# Fitting a minibinder to Mini-ribonuclease 3

This site on Mini-ribonuclease 3 from Clostridiaceae mixes greasy side chains, polar groups and backbone across helices and proline-rich loops. A binder must cover the nonpolar parts while replacing the hydrogen bonds that the polar parts make with water. The structures and binding changes described here all come from computation, not experiment.

Target sequence: MISPLSAHAAAQINPLNLAFLGDTVWEGYVRDRLFLSLQNAPAQVLHHSCVAYVRASSQSDALEAWTNELSEEEEGILRRGRNQKPGHCPRNVLKADYRRATGFEALLGYVYLLGDALRLQHLMTLAFERIQETLGEGEAIQSPPARPAQDPSCAERNSP

Starting binder, 94 residues: QSASGFVRIKKAMHAMVQTLIADERAKYENGEISEADYEAAEQKYKAIGALANKYIDAKEEGKLSKEEFEDLQREFAAAMGEEALKEFLDWVNQ

In silico complex, binder last:
Amino acid sequence: MISPLSAHAAAQINPLNLAFLGDTVWEGYVRDRLFLSLQNAPAQVLHHSCVAYVRASSQSDALEAWTNELSEEEEGILRRGRNQKPGHCPRNVLKADYRRATGFEALLGYVYLLGDALRLQHLMTLAFERIQETLGEGEAIQSPPARPAQDPSCAERNSP
Amino acid sequence: QSASGFVRIKKAMHAMVQTLIADERAKYENGEISEADYEAAEQKYKAIGALANKYIDAKEEGKLSKEEFEDLQREFAAAMGEEALKEFLDWVNQ
């Protein structure tokens, strides 16, 4: 973005359009982090590692890293994104995670449009490190497998 | 590989394993595979993660016999395939 928007102008943008932008902003950051830290990794390792950070459940979990980190304005953007009615929630994604992920992406899109690179980097670093920590807690050798969630991932999955 | 390199490799392998397990869980939840198929896949991918950790730890510390090393490689290849094993070994042994 060559010219940053005022906070007022950016806040007027439809939250789904903010999330559209934030999706790319987040994935670009994740890919940069993984490419730089995993020298010469096999392509499938890079691919599956990236998926682990960009999927809706991980973005939903990452919101915990922003507890007490957001301004009133930023919290408002997050809430508006999270409150959007899901139009195309994938069958394998919980509706709650999809909504929280939309809030996550809307906030990143908003901050990106303000041109505040240091703020954007800070929020993304916190989110990345939270997801990395959560992935480490799911070590397979100690925990018995959890039963799959009983909740449907989306309402659309109720029809065969 | 440096000590920090081994830590990063272990974290990346763990992230990959979690993604693969999540993909299988989605298939189960969509009705594409049975609960038994999902549980078998989950167990296999968790074992792959454990094998990768063992291999990296043994490489760093040198604590496995040649036979144990070869057994780990065979288990890895059985779960992920020979090409995936070769790529993993090339990466770790750089």

Each mutant is built on and compared with the template, the best design so far. Mutations are always in the binder, and the target's residues are marked as such.

## Mutant 1

Q: In the binder's first helix, A12 rests on target L38 and makes a backbone hydrogen bond to target S49. R25 and K46 have no steady contacts. What does A12V+R25H+K46E do?

A: It ranks far worse, with no reliable binding pose. Branched valine may be too bulky here, though the other mutations could contribute.

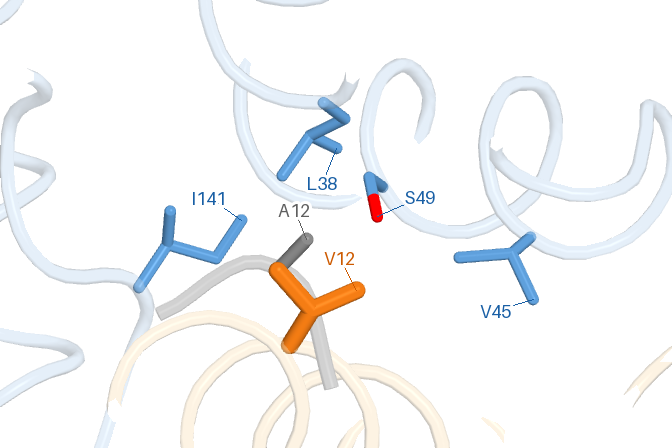
A12V near target L38, V45 and S49, with the old side chain gray, the new one orange and target residues blue. These views use one predicted model apiece and draw its polar contacts as dashes; the text follows the consensus of the predictions, so the two can differ.

## Mutant 2

Q: Binder R8 hydrogen-bonds to the backbone of target S37. Binder H14 does so to target L135 and also touches target E139. How does R8Q+H14R fare?

A: Predicted affinity is higher, and this becomes the template. Q8 only grazes the target, while R14 lies against target G136. Arginine may suit the partial negative charge at this helix end, but neither mutation is tested alone.

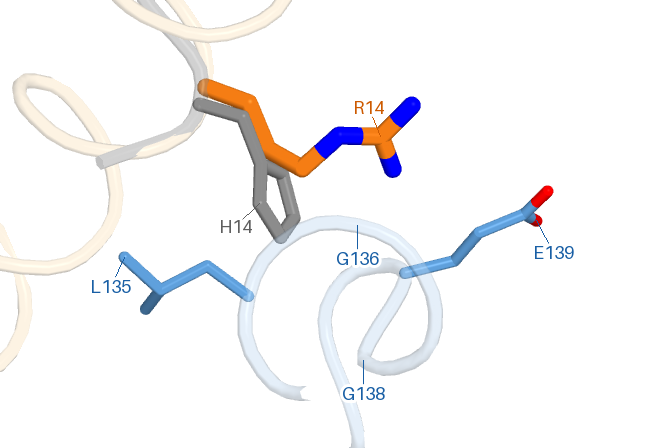
H14R with target L135, G136 and E139.

## Mutant 3

Q: Binder A12 sits against target L38 and S49, and binder N30 hydrogen-bonds to target N92. What follows from A12I+N30L?

A: Predicted affinity is far lower, and no convincing complex forms. A second branched residue at position 12 strengthens the suspicion of crowding, although N30L also removes a polar side chain.

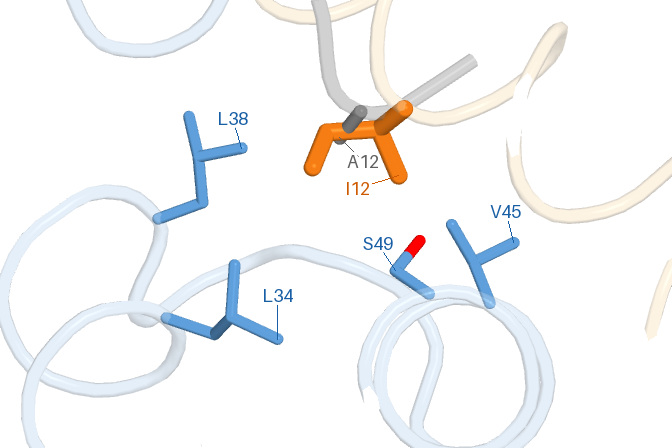
A12I among target L34, L38, V45 and S49.

## Mutant 4

Q: Binder M13 skims target V45, binder A15 meets target S49, and binder E87, in the fourth helix, leans on target P42. What about M13E+A15S+E87Y?

A: The mutant ranks far worse and cannot be placed with confidence. Glutamate beside the nonpolar target V45 could be costly, but the three effects cannot be separated.

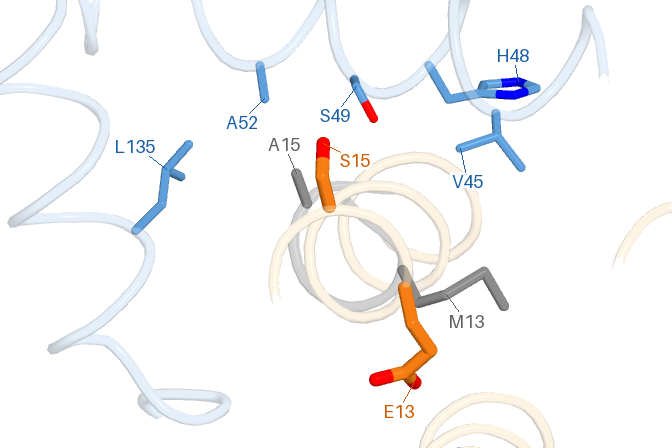
A15S+M13E laid onto the template's pose, with target V45, H48 and S49.

## Mutant 5

Q: Binder S4 has no steady partner, and binder Q18 hydrogen-bonds to the backbone of target G138. How does S4E+Q18K compare?

A: It is expected to enhance affinity and becomes the template. E4 stays clear of the target, while K18 lies on target L135 and hydrogen-bonds to its backbone. Lysine plausibly suits the carbonyl oxygens left exposed where this target helix ends.

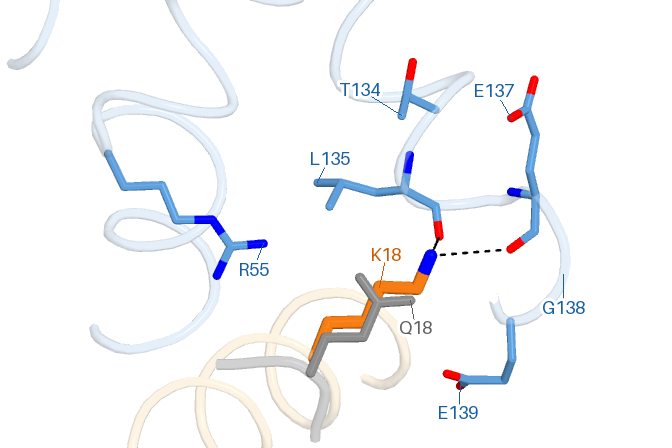
Q18K with target T134, L135, E137 and G138.

## Mutant 6

Q: Binder K11 touches target Q132, while N53 and I56, in the binder's second helix, make no lasting contacts. What does K11L+N53D+I56V bring?

A: It ranks better, so all three mutations enter the template. L11 still touches target Q132, and D53 and V56 remain off the interface. Leucine may be cheaper to shield from water than lysine, but the contacts do not explain the gain.

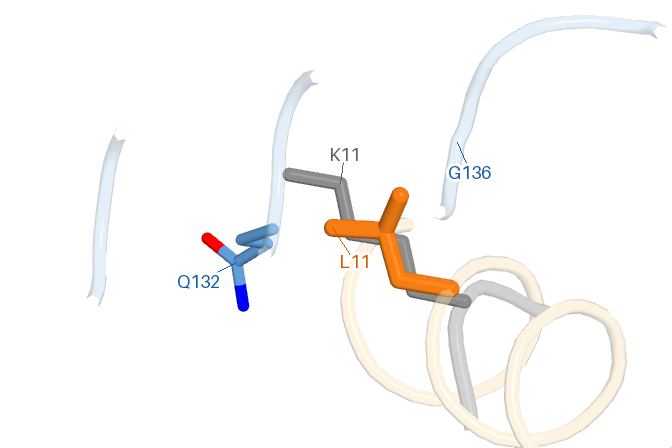
K11L beside target Q132 and G136.

## Mutant 7

Q: Binder W91 covers target L38, N40, A41, P42 and V45 and hydrogen-bonds to the backbone of target Q39. Binder Q94 hydrogen-bonds to target Q39 and N40, and binder N30 to target N92. What does N30D+W91F+Q94N do?

A: Predicted affinity is far lower. F91 keeps the nonpolar contacts but loses target Q39 and N40, and N94 holds only target N40. D30 forms a salt bridge with target R91, while binder E29 loses its bond to target N92. Phenylalanine lacks tryptophan's ring NH, which may account for part of the drop.

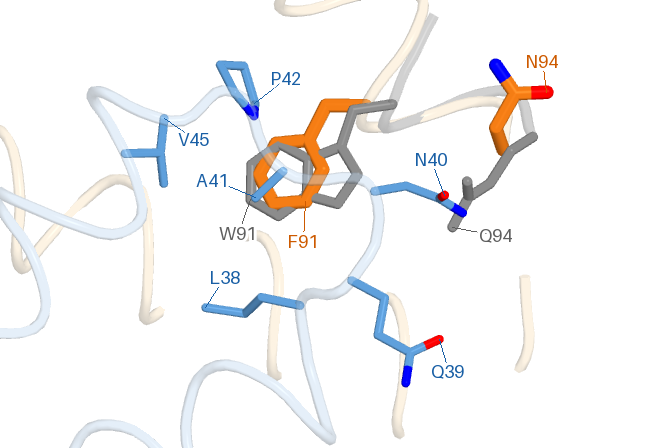
W91F+Q94N against target L38, Q39, N40 and P42.

## Mutant 8

Q: Binder A15 touches target S49, binder E29 hydrogen-bonds to target N92 and meets target P148, and binder E42 brushes target Q142. Where does A15S+E29L+E42D rank?

A: About level with the template, which stays. S15 and D42 keep the old contacts, and L29 rests on target N92 with a backbone bond to target R91. Binder N30 and Q94 each lose a hydrogen bond, perhaps offset by new packing from binder L11 and Y38. Serine appears tolerable at position 15, so it probably does not explain mutant 4.

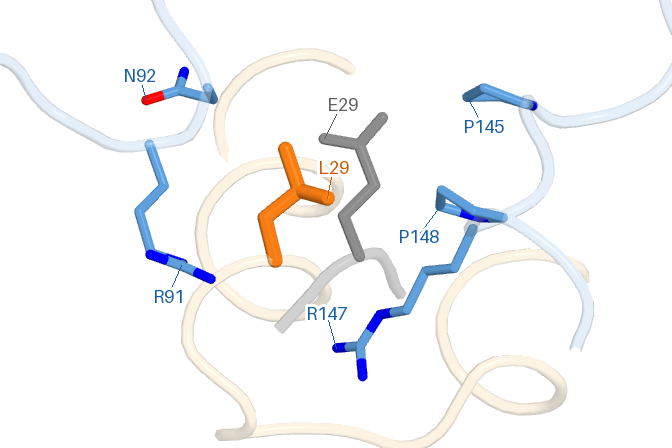
E29L with target R91, N92 and P148.

## Mutant 9

Q: Binder E29 and N30 hydrogen-bond to target N92, and binder W91 spans the patch from target L38 to V45. How does E29S+N30D+W91F fare?

A: It ranks far worse. S29 merely touches target N92, and D30 pairs with target R91. F91 again misses target Q39 and N40, and even the unchanged binder Q94 loses its bonds to them. Tryptophan may organize this corner, but mutants 7 and 9 share N30D too, so the blame is uncertain.

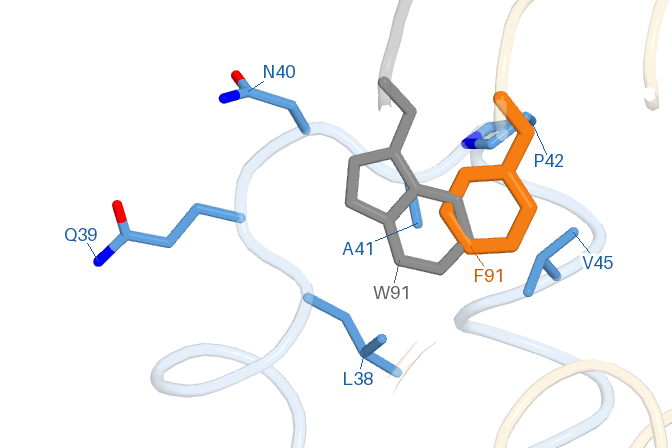
W91F with target L38, Q39, N40, P42 and V45.

## Mutant 10

Q: In the template, binder K18 hydrogen-bonds to the backbone of target T134, L135 and E137, and binder E87 lies on target P42. What happens with K18E+E87K?

A: The pair is expected to reduce affinity. E18 gives up those bonds for a salt bridge with target R55 and contact with target A140, while K87 hardly reaches target P42. Glutamate cannot donate to carbonyls, and the salt bridge seems not to cover the combined losses.

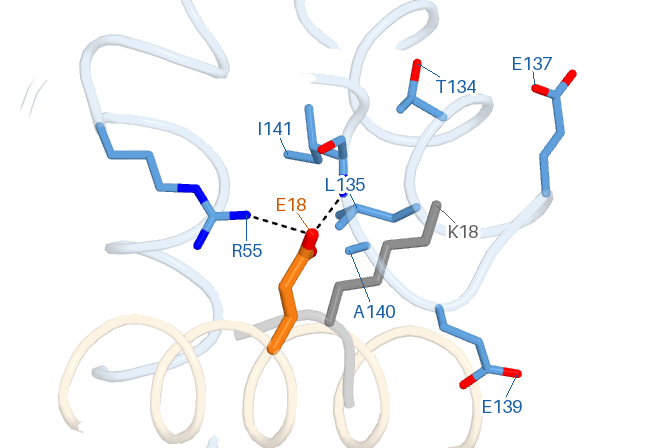
K18E with target R55, T134, L135, E137 and A140.

## Mutant 11

Q: Binder K18 bonds to the target's helix end, and binder A26 touches target N92. What is the effect of K18Q+A26Y?

A: Predicted affinity is lower. Q18 makes only glancing contacts. Y26 still meets target N92, but binder E29 and N30 lose their bonds to it. Both the missing charge and tyrosine's bulk may matter.

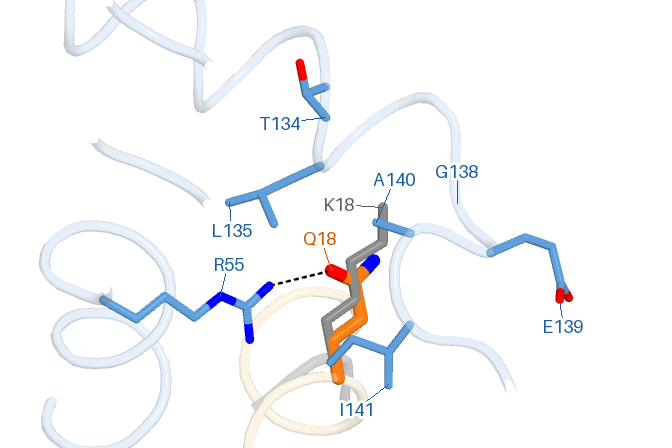
K18Q near target R55, L135, G138 and E139.

## Mutant 12

Q: Binder K18 rests on target L135 and bonds to the surrounding backbone, while binder E42 brushes target Q142. What about K18F+E42Q?

A: This mutant ranks far worse. F18 settles against target R55 and I141, Q42 has no steady contact, and binder E29 and N30 let go of target N92. A nonpolar ring presumably cannot replace lysine's hydrogen bonds.

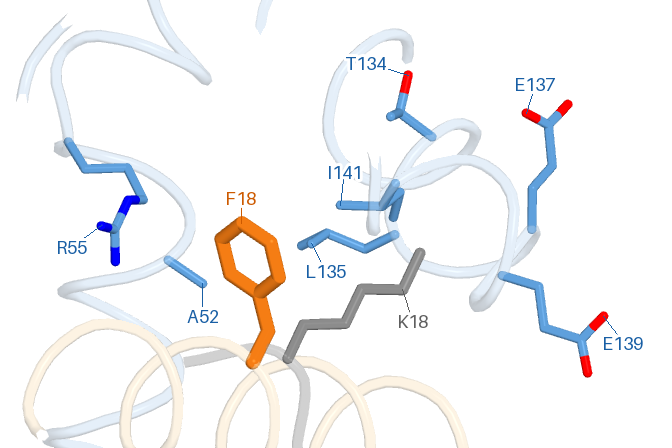
K18F with target R55, L135 and I141.

## Mutant 13

Q: Binder K18 engages the backbone around target L135, and S34, in a binder loop, has no steady partner. How does K18H+S34D compare?

A: It is expected to reduce affinity. H18 touches target L135 and A140 without hydrogen bonding, and D34 stays off the target. Shorter and mostly neutral, histidine is probably a poor substitute for lysine here.

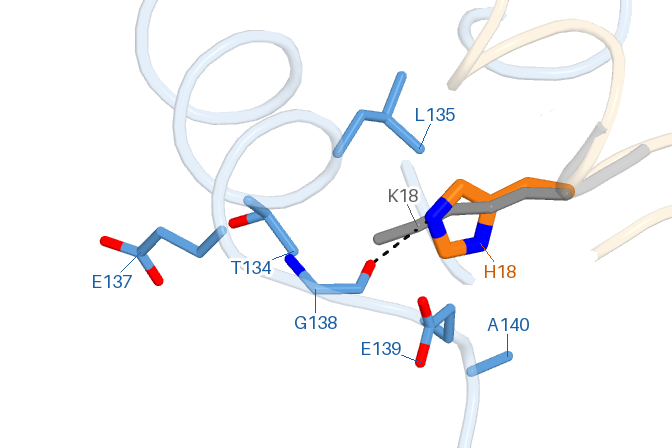
K18H beside target T134, L135, E137 and A140.

## Mutant 14

Q: Binder A22 grazes target R55, and binder A26 meets target N92. What does A22S+A26N do?

A: Predicted affinity is essentially unchanged, and the template stays. S22 and N26 keep the same contacts without adding hydrogen bonds, suggesting that these positions accept modest polar side chains but gain little from them.

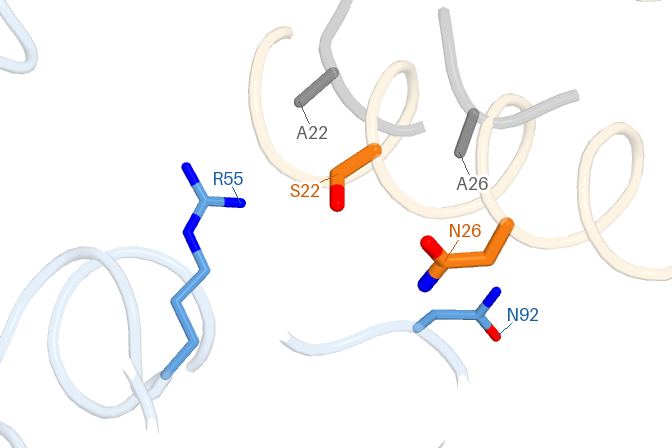
A22S+A26N with target R55 and N92.

## Mutant 15

Q: Binder L20 lies against target H48, and the binder's terminal Q94 hydrogen-bonds to target Q39 and N40. What follows from L20A+Q94R?

A: It ranks far worse. Neither new residue keeps a steady contact. Binder M16 also loses target V45, binder K18 its bond to target E137, and binder E29 its bond to target N92. Removing two supports together may loosen the whole interface.

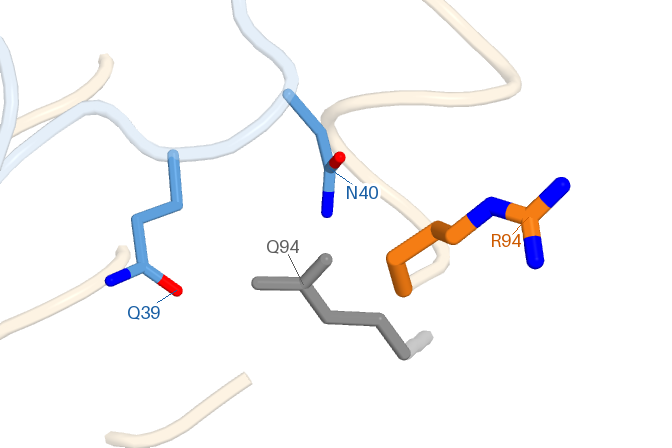
Q94R near target Q39 and N40.

## Mutant 16

Q: Binder R14 hydrogen-bonds to the backbone of target G136, and binder M16 covers target V45 and H48. How does R14K+M16D fare?

A: Predicted affinity is far lower, and no trustworthy pose emerges. R14K preserves charge, so the likelier cause is aspartate's short, charged side chain replacing a greasy contact, though neither mutation is isolated.

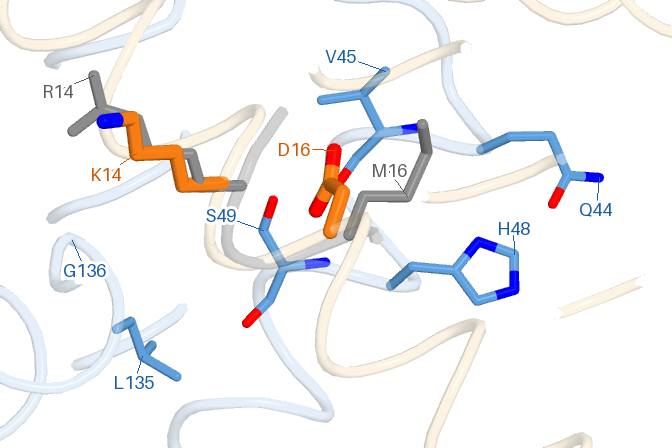
R14K+M16D laid onto the template's pose, with target V45, H48 and G136.

## What the target wants

The best design is mutant 6, carrying S4E+R8Q+K11L+H14R+Q18K+N53D+I56V. It ranks far better than the start and has a confidently modelled interface.

Final sequence: QSAEGFVQIKLAMRAMVKTLIADERAKYENGEISEADYEAAEQKYKAIGALADKYVDAKEEGKLSKEEFEDLQREFAAAMGEEALKEFLDWVNQ

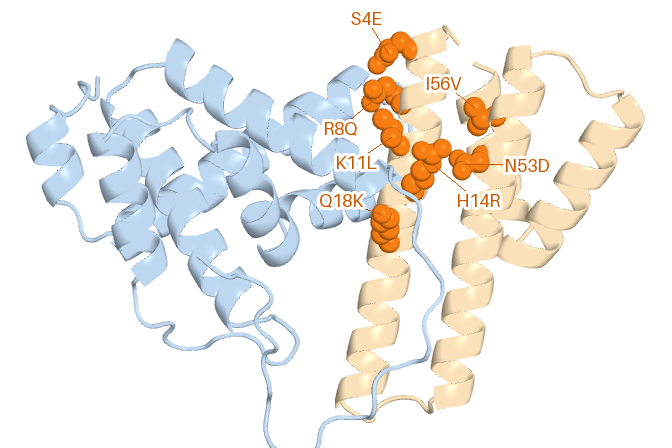
The final complex, with the target pale blue, the binder pale orange and the mutated side chains as orange spheres.

Because mutations come in groups, preferences at single positions are inferences. Along the binder's first helix, the predictions favor small A12 against target L38 and S49, and nonpolar M16 and L20 over target V45 and H48. They favor long, positive hydrogen-bond donors at the target's helix end: R14 at target G136 and, with more support, K18 at target T134, L135 and E137.

At the binder's C-terminus, they favor W91, which combines broad packing with a hydrogen bond, and Q94 beside target Q39 and N40. Binder T19 on target H48 and V51, and binder Y28 on the loop around target P145, also contribute contacts but are never varied. Binder positions 15, 22, 26, 29 and 42 appear to tolerate some change.

The predictions argue against branched side chains at binder position 12, acids at 13 or 16, trimming L20, and replacing K18, N30, W91 or Q94. In these mutants, a new salt bridge never makes up for what is lost alongside it.